The target is a NIPSNAP family protein from Nocardia, or possibly one domain of it.

Target sequence: MITCVVEYVIDPAKIEAFEQFGRRWMELVQRHGGVHHGYFLPGEGASDKAMALFSFDSLSAYEQYRKLFGVDPDFIAADRIRDESGCVLRYDRTFMRPMLPDQD

The binder is a nanobody with three binding loops, CDR1 to CDR3.

Starting sequence: QVQLQESGGGLVQTGGSLRLSCKASGRTFFIEVMAWSRQAPGKQREFVASISFDGSKKYYSGSVKGRFTVSRDNAKETVYLQMNDLKPEDSAVYYCAASEGWSRRFSDDGDYYWGRGTQVTVSS

The predicted pose of the binder on its target:
């Protein structure tokens, strides 16, 4: 299992558009074989930082998922929210091994 | 561990065309954006064009918009810069760059992998 950590710098004035963007992407990840762990929005401190975490079984599974970007109409529509609103100023992705609390 | 290799530079007359290529090798699946920058003698390096990894989003500086086209080969880790209607002020060393991050605003001060550059010289 591999987890993608996305670190965003957002425009705080456009937080509602960013929330819409995040909701669409959570649906897309879940629909296409991933597990989305949520979006994390500004609370206290910096007003322009956000994060999203989602996982796939492997990097190979993630690479197959990425083939839909720029091709699938639902992915294009989700990207349009960001592109038209300008809610995301930049982002970076880091792929990490999850070490989650023991549920057993 | 991404290496970038530019090719296709050379000498061309004003009004001519060149096509630059940049091949990426190594662990390239992390790349979000590939870009072209250029630096003329005595000047700061400047952004020319960029393309998203899926080829769907392309950006150009104002000085080259309408004359230059960035593209990529989906089967190869290769990005191209088609340069048309070349002018003497386009003479520079052209650098290929790759980034794991995405930015709405493109600048050379990001955390990028850089190629060694290829010289483009446009004569009068």
């Amino acid at each position: 299992m591999i987890t993608c950590v996305v670190e965003y710098v957002i425009d705080p004035a456009k937080i509602e558009a960013f929330e819409q963007f995040g909701r669409r992407w959570m649906e897309l990840v879940q629909r296409h074989g991933g597990v989305h762990h949520g979006y994390f929005l500004p609370g206290e401190g910096a007003s322009d930082k956000a994060m999203a975490l989602f996982s796939f079984d492997s990097l190979s599974a993630y690479e197959q998922y990425r083939k839909l970007f720029g091709v699938d109409p639902d992915f294009i529509a989700a990207d349009r929210i960001r592109d038209e609103s300008g809610c995301v100023l930049r982002y970076d992705r880091t792929f990490m091994r999850p070490m989650l609390p023991d549920q057993d | 561990q991404v290496q970038l290799q530019e090719s296709g530079g050379g000498l061309v007359q004003t009004g001519g065309s060149l096509r630059l290529s940049c091949k990426a090798s190594g662990r390239t699946f992390f790349i979000e954006v590939m870009a072209w920058s250029r630096q003329a003698p005595g000047k700061q390096r400047e952004f020319v064009a960029s393309i998203s990894f899926d080829g769907s989003k392309k950006y150009y500086s104002g000085s080259v918009k309408g004359r230059f086209t960035v593209s990529r080969d989906n089967a190869k880790e290769t990005v191209y810069l088609q340069m048309n209607d070349l002018k003497p002020e386009d003479s520079a060393v052209y650098y290929c760059a790759a980034s794991e991050g995405w930015s709405r605003r493109f600048s050379d001060d990001g955390d990028y992998y850089w190629g060694r550059g290829t010289q483009v010289t446009v004569s009068s």

Numbering runs sequentially along each chain, without antibody conventions. The target's site spans helical residues from Leu59 to Asp83, strand residues from Leu89 to Phe95, and nearby loops. All structures and outcomes here are computed, not measured.

Each trial modifies the best design so far and is compared with it. At first this is the starting nanobody, which the model cannot place reliably on the target.

## Trial 1

What does p.Trp102Phe do in CDR3? It scores below the start. The aromatic side chain shrinks, but neither version docks reliably, so contacts offer no explanation.

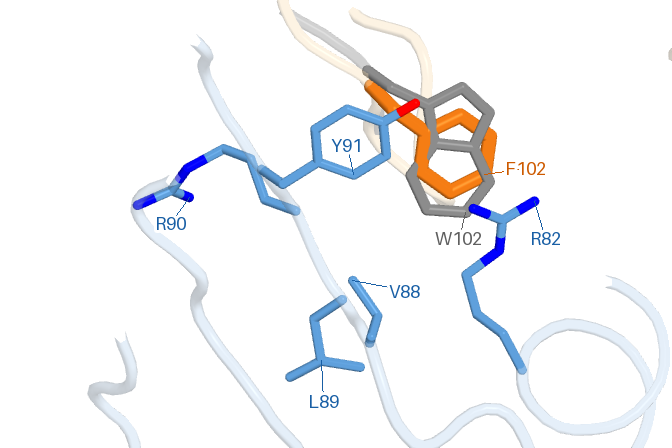
p.Trp102Phe beside target Arg82 and Val88 to Tyr91, with the old side chain gray, the new one orange and target residues blue. Dashes in these pictures mark polar contacts in a single prediction; the text counts only contacts that most of the models share.

## Trial 2

How does p.Phe53Gly + p.Gly101Asn + p.Arg104Leu fare? Predicted binding is weaker. CDR2 loses a ring and CDR3 a positive charge, but placement stays uncertain and no single mutation can be blamed.

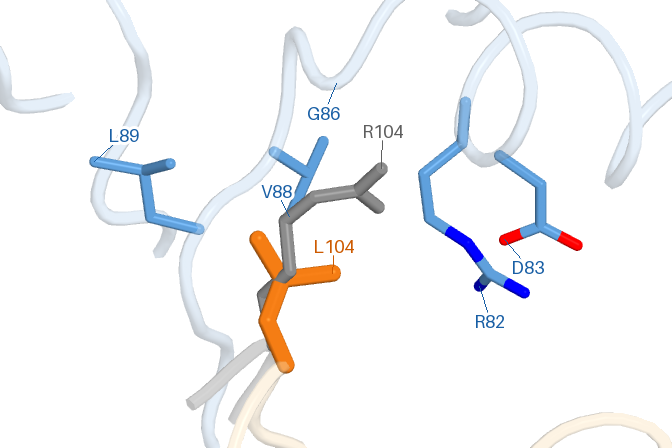
p.Arg104Leu with target Arg82, Asp83, Gly86, Val88 and Leu89.

## Trial 3

What follows from p.Phe29Asp + p.Gly101Asp + p.Arg104Lys? The calculation disfavors it. CDR1 and CDR3 each gain an acid, again without a dependable pose to interpret.

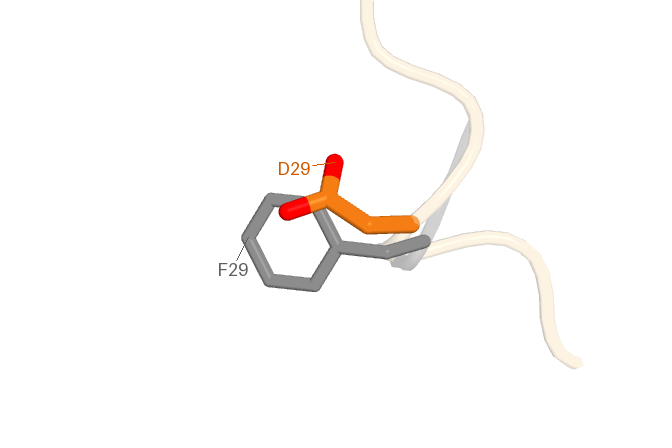
p.Phe29Asp, with the old binder overlaid on the new pose and no target residue near enough to draw.

## Trial 4

What does p.Gly101Thr do alone? Predicted affinity rises, and the mutation is kept. A credible pose emerges, with binder Thr101 resting against target Arg90 and Asp92 and hydrogen bonding to the latter. Threonine supplies a hydroxyl and restricts the backbone more than glycine, which may steady CDR3 against the target's strand.

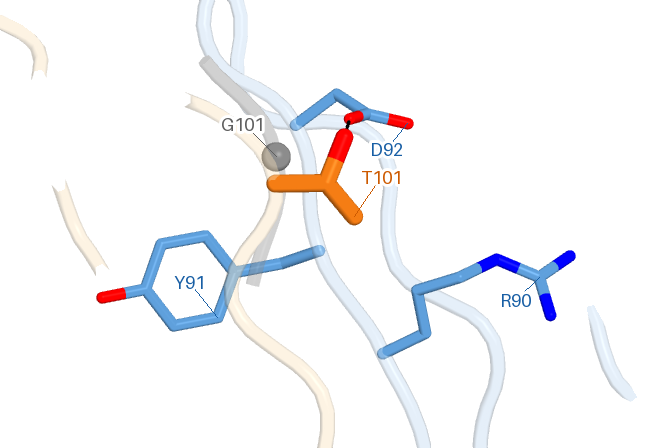
p.Gly101Thr with target Arg90, Tyr91 and Asp92.

## Trial 5

Does p.Phe53Tyr matter in CDR2? Predicted binding is about the same, so Phe53 stays. Phenylalanine grazes target Arg66 and tyrosine sits more fully against it, apparently to little benefit.

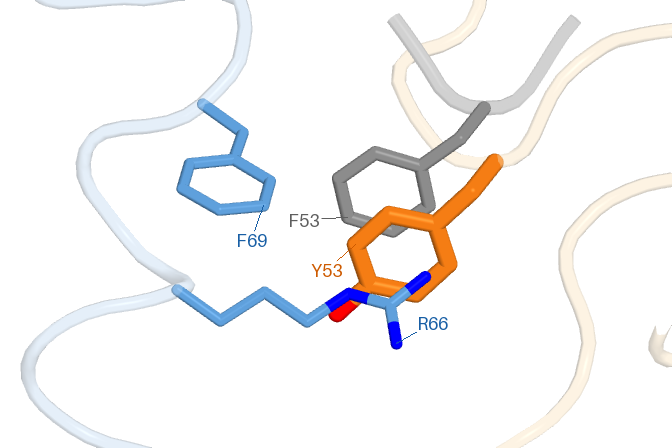
p.Phe53Tyr with target Arg66 and Phe69.

## Trial 6

How does p.Trp102Phe fare with Thr101 present? It scores below the best design so far. Binder Trp102 lies against target Arg82 and Val88 through Tyr91, with a backbone-to-backbone hydrogen bond to Tyr91. With phenylalanine the pose becomes unreliable, perhaps because this ring offers less surface and no polar group.

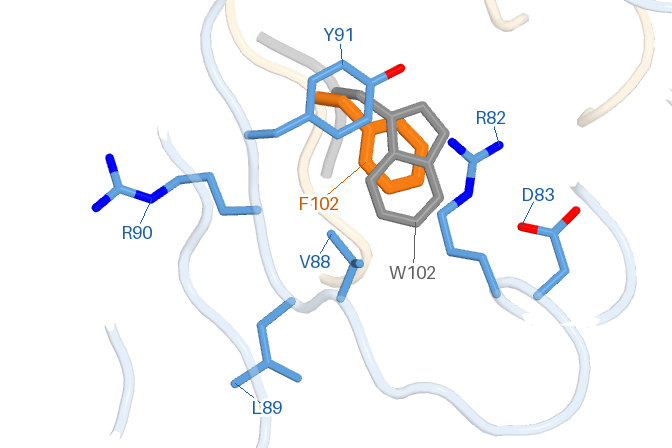
p.Trp102Phe with target Arg82, Asp83 and Val88 to Tyr91.

## Trial 7

What comes of p.Asp54Gly + p.Ser56Thr + p.Trp102Tyr? The calculation favors it, and all three carry forward.

In CDR2, Asp54 touches target Gly70 but sits near the similarly charged Asp79; glycine only brushes them and probably relieves repulsion. Ser56 has no lasting contact, whereas Thr56 meets target Ile76, Asp79 and Arg80 and hydrogen bonds to Asp83. Binder Tyr102 gives up target Leu89, retains the backbone bond and also hydrogen bonds to Asp83. CDR1 gains contacts with target Arg93 and Phe95. This trial cannot divide the credit.

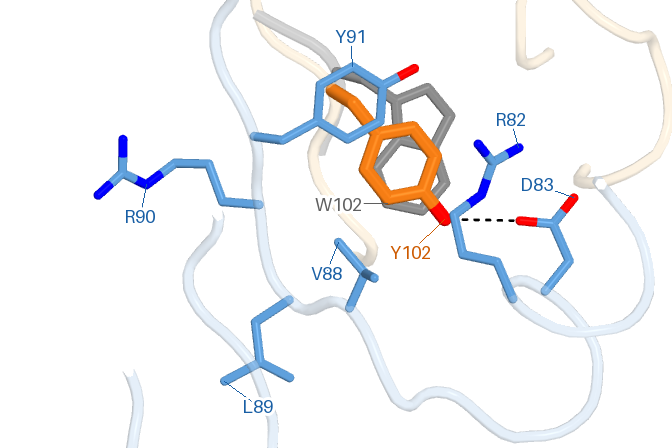
p.Trp102Tyr with target Arg82, Asp83 and Val88 to Tyr91.

## Trial 8

What is the effect of p.Phe29Leu in CDR1? Predicted binding is stronger, and Leu29 is retained. Phe29 contacts target Leu59, Tyr62, Glu63 and Phe95, while leucine lies against Tyr62, Glu63 and Arg66. The backbone hydrogen bond to target Arg93 survives, but that to Arg66 goes, as do bonds from binder Asn74 to target Phe69 and binder Tyr102 to target Asp83. The contacts do not readily explain the gain; leucine may simply fit the helix better.

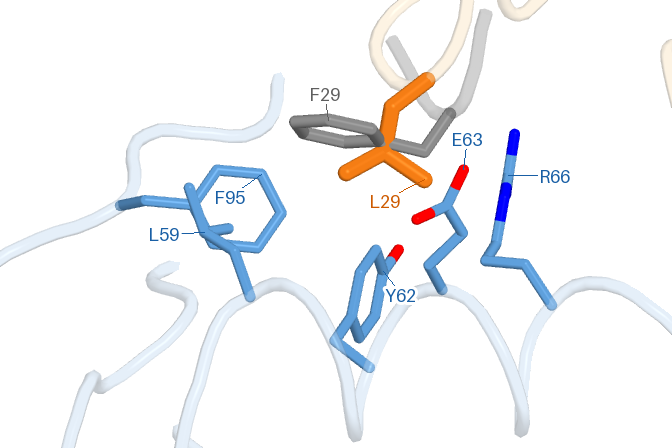
p.Phe29Leu with target Leu59, Tyr62, Glu63, Arg66 and Phe95.

## Trial 9

What happens with p.Glu100Asp in CDR3? Predicted affinity falls. Glutamate skims target Tyr91, and the shorter aspartate skims Asp92. Such faint contacts leave the cause unclear.

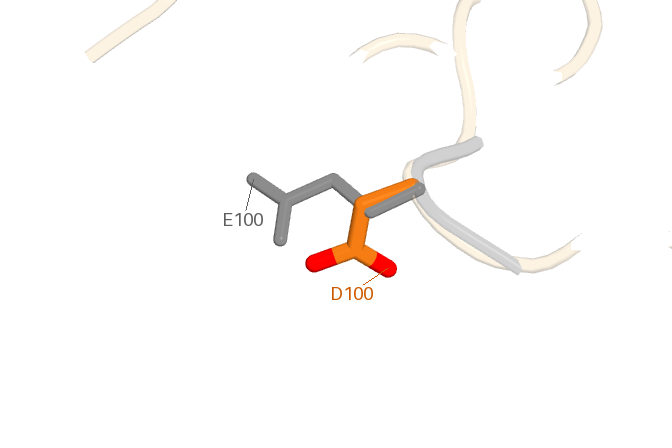
p.Glu100Asp, with no target residue near enough to draw.

## Trial 10

How does p.Glu32Gln + p.Lys57Tyr + p.Arg104Leu compare? It scores below the best design so far. Neutral Gln32 keeps the hydrogen bond to target Tyr91 but loses Glu32's salt bridges to Arg66 and Arg93. Tyr57, like lysine, touches target Asp83, adding a backbone hydrogen bond but lacking a complementary charge. Leu104 removes a like charge near target Lys14, yet forfeits arginine's hydrogen bond to the Gly86 backbone. The lost salt bridges are a plausible cause, though not an isolated one.

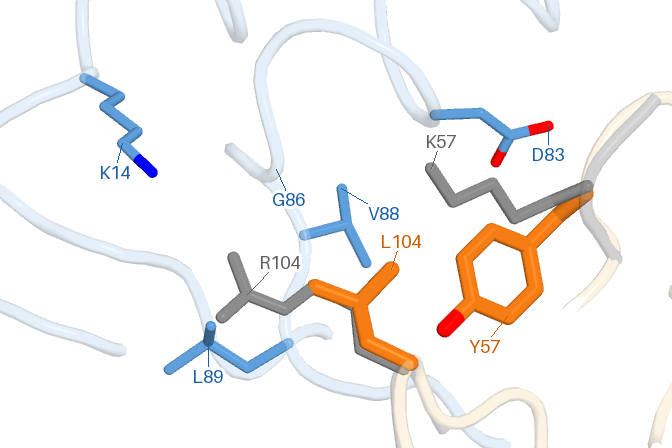
p.Arg104Leu and p.Lys57Tyr with target Lys14, Asp83, Gly86, Val88 and Leu89.

## Trial 11

What does the reversal p.Tyr102Trp do? Predicted binding is far weaker. Tryptophan keeps tyrosine's contacts and adds target Leu89, but binder Thr56 loses touch with target Asp79. The bulkier ring may displace CDR2, although that modest change hardly explains so large a drop.

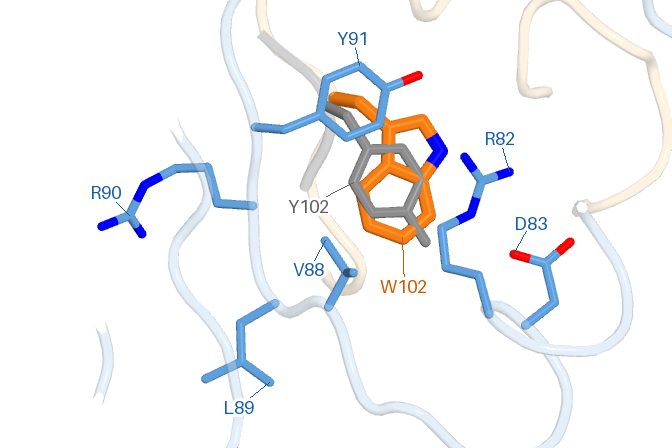
p.Tyr102Trp with target Arg82, Asp83 and Val88 to Tyr91.

## Trial 12

How does p.Ser103Leu fare in CDR3? It scores above the best design so far and replaces it. Serine only brushes target Leu89 and Arg90, whereas leucine settles against Arg90. Arginine has a hydrocarbon stem beneath its charged tip, which probably suits a nonpolar neighbor.

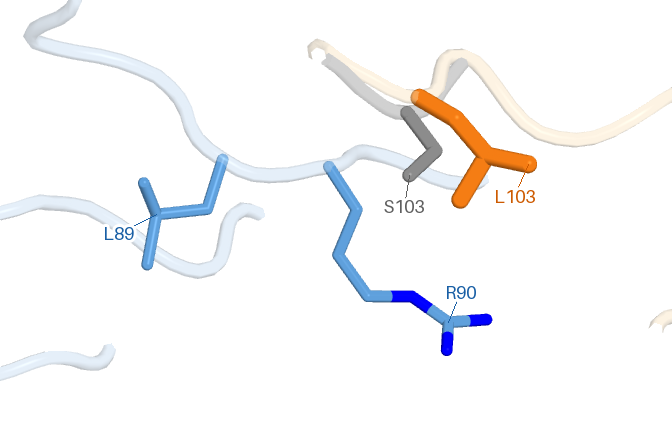
p.Ser103Leu with target Leu89 and Arg90.

## Trial 13

Does p.Phe53Tyr matter in this background? Predicted affinity is essentially unchanged, and Phe53 remains. Both rings lie against target Arg66 and Phe69, suggesting that the hydroxyl adds little.

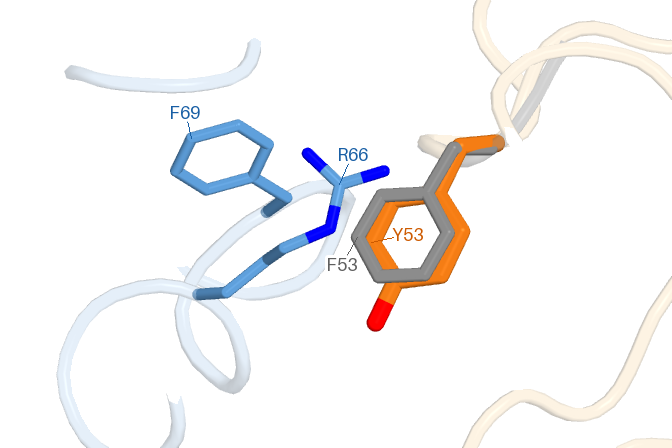
p.Phe53Tyr with target Arg66 and Phe69.

## Trial 14

What results from p.Phe30Tyr + p.Phe53Ser + p.Lys57Met? The calculation disfavors the combination. In CDR1, Tyr30 keeps phenylalanine's contacts with target Arg93 and Phe95, reaches Tyr62 and hydrogen bonds to Glu63. However, binder Leu29 trades target Tyr62 for Lys67. Ser53 loses target Phe69 and scarcely reaches Arg66, while Met57 meets target Asp83 without lysine's charge. These losses may together outweigh the gains.

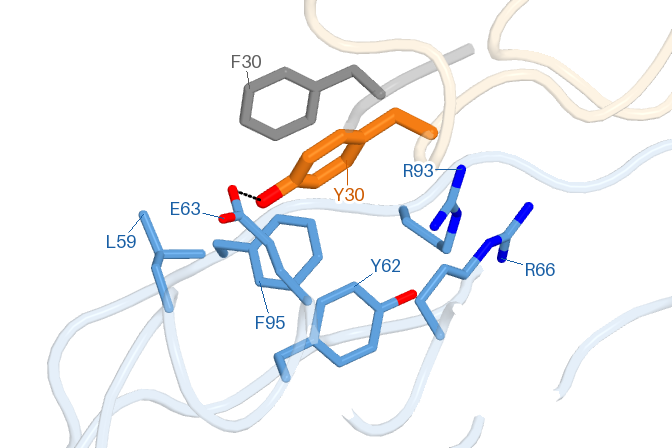
p.Phe30Tyr with target Leu59, Tyr62, Glu63, Arg66, Arg93 and Phe95.

## Trial 15

What does p.Tyr102Leu do? Predicted affinity falls sharply. Here Tyr102 hydrogen bonds to target Arg82, lies against it and Val88, Arg90 and Tyr91, and pairs with the Tyr91 backbone. With leucine, no reliable pose remains. Given the phenylalanine and tryptophan results, this spot seems to prefer a medium-sized ring with a polar tip.

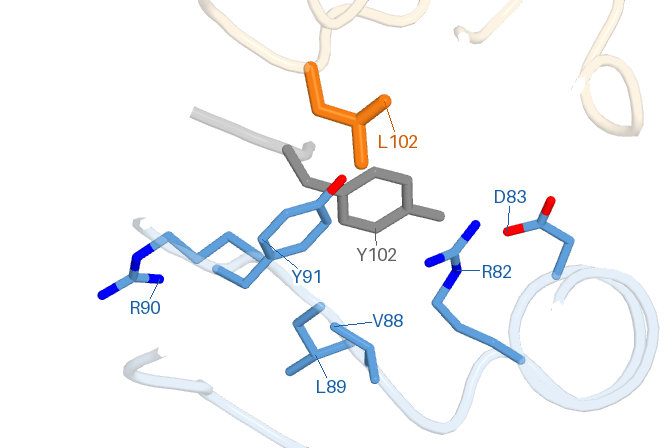
p.Tyr102Leu with target Arg82, Asp83 and Val88 to Tyr91.

## Trial 16

How does p.Leu29Phe + p.Leu103Ser + p.Ser107Arg compare? Predicted binding is weaker. Phe29 exchanges leucine's contact with target Arg66 for Phe95, and Ser103 only grazes target Leu89 and Arg90. In CDR3, Ser107 has no steady partner, while Arg107 brings positive charge near target Arg90. Repulsion may compound the cost of undoing two earlier gains.

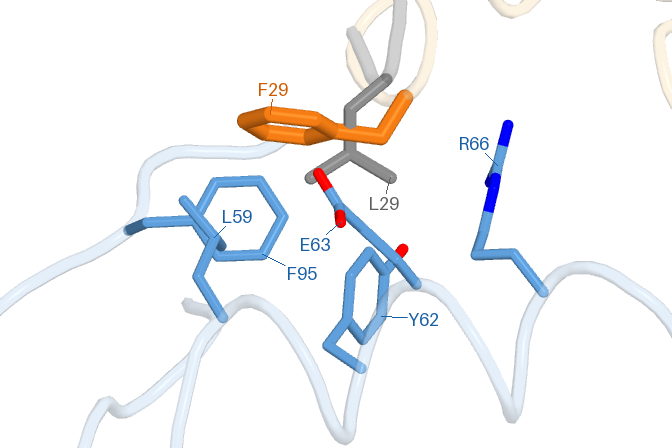
p.Leu29Phe with target Leu59, Tyr62, Glu63, Arg66 and Phe95.

## Trial 17

What about p.Leu29Phe + p.Phe53Tyr + p.Leu103Ser? It scores below the best design so far. Phe29 again swaps target Arg66 for Phe95, Ser103 loosens the contact with target Arg90, and Tyr53 keeps phenylalanine's partners. Since p.Phe53Tyr alone makes little difference, losing the two leucines is the likely cause.

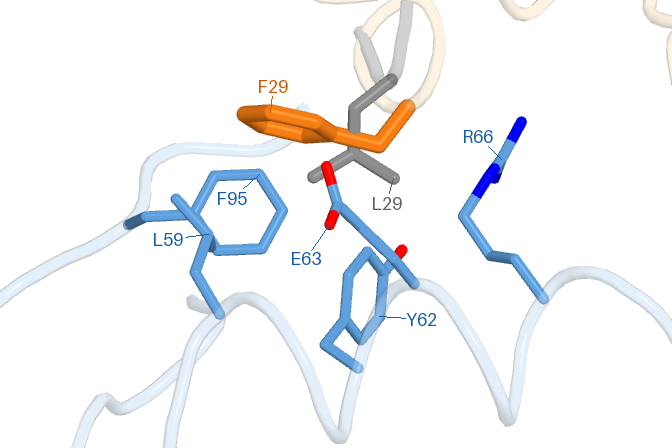
p.Leu29Phe with target Leu59, Tyr62, Glu63, Arg66 and Phe95.

## What the predictions favor

The best design overall comes from trial 12 and carries p.Phe29Leu + p.Asp54Gly + p.Ser56Thr + p.Gly101Thr + p.Trp102Tyr + p.Ser103Leu. It scores far above the start, with a confidently modelled interface.

Final sequence: QVQLQESGGGLVQTGGSLRLSCKASGRTLFIEVMAWSRQAPGKQREFVASISFGGTKKYYSGSVKGRFTVSRDNAKETVYLQMNDLKPEDSAVYYCAASETYLRRFSDDGDYYWGRGTQVTVSS

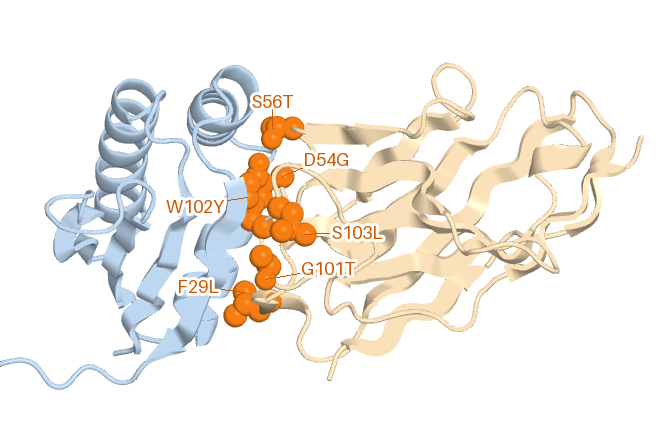
The final complex, with the target pale blue, the binder pale orange and side chains differing from the start as orange spheres.

Along the target's strand, the predictions favor small, polar Thr101 beside Asp92, nonpolar Leu103 against Arg90, and above all Tyr102 against Arg82 and Tyr91. Binder Arg104 adds backbone pairing with target Leu89.

In CDR1, they favor aliphatic Leu29 against the helix bearing target Tyr62. The backbone of binder residues 29 to 31 bonds to target Arg66 and Arg93, and acidic Glu32 bridges both. In CDR2, either phenylalanine or tyrosine at 53 covers target Arg66 and Phe69, while Thr56 and Lys57 meet target Asp83. Support for Glu32, Gly54, Thr56 and Lys57 comes only from contacts and combined mutations.

The calculations argue against tryptophan, phenylalanine or leucine at binder position 102, and against shortening Glu100. More tentatively, they discourage neutralizing Glu32, removing the ring at 53, or placing an acid near target Asp79 or a positive charge near target Arg90.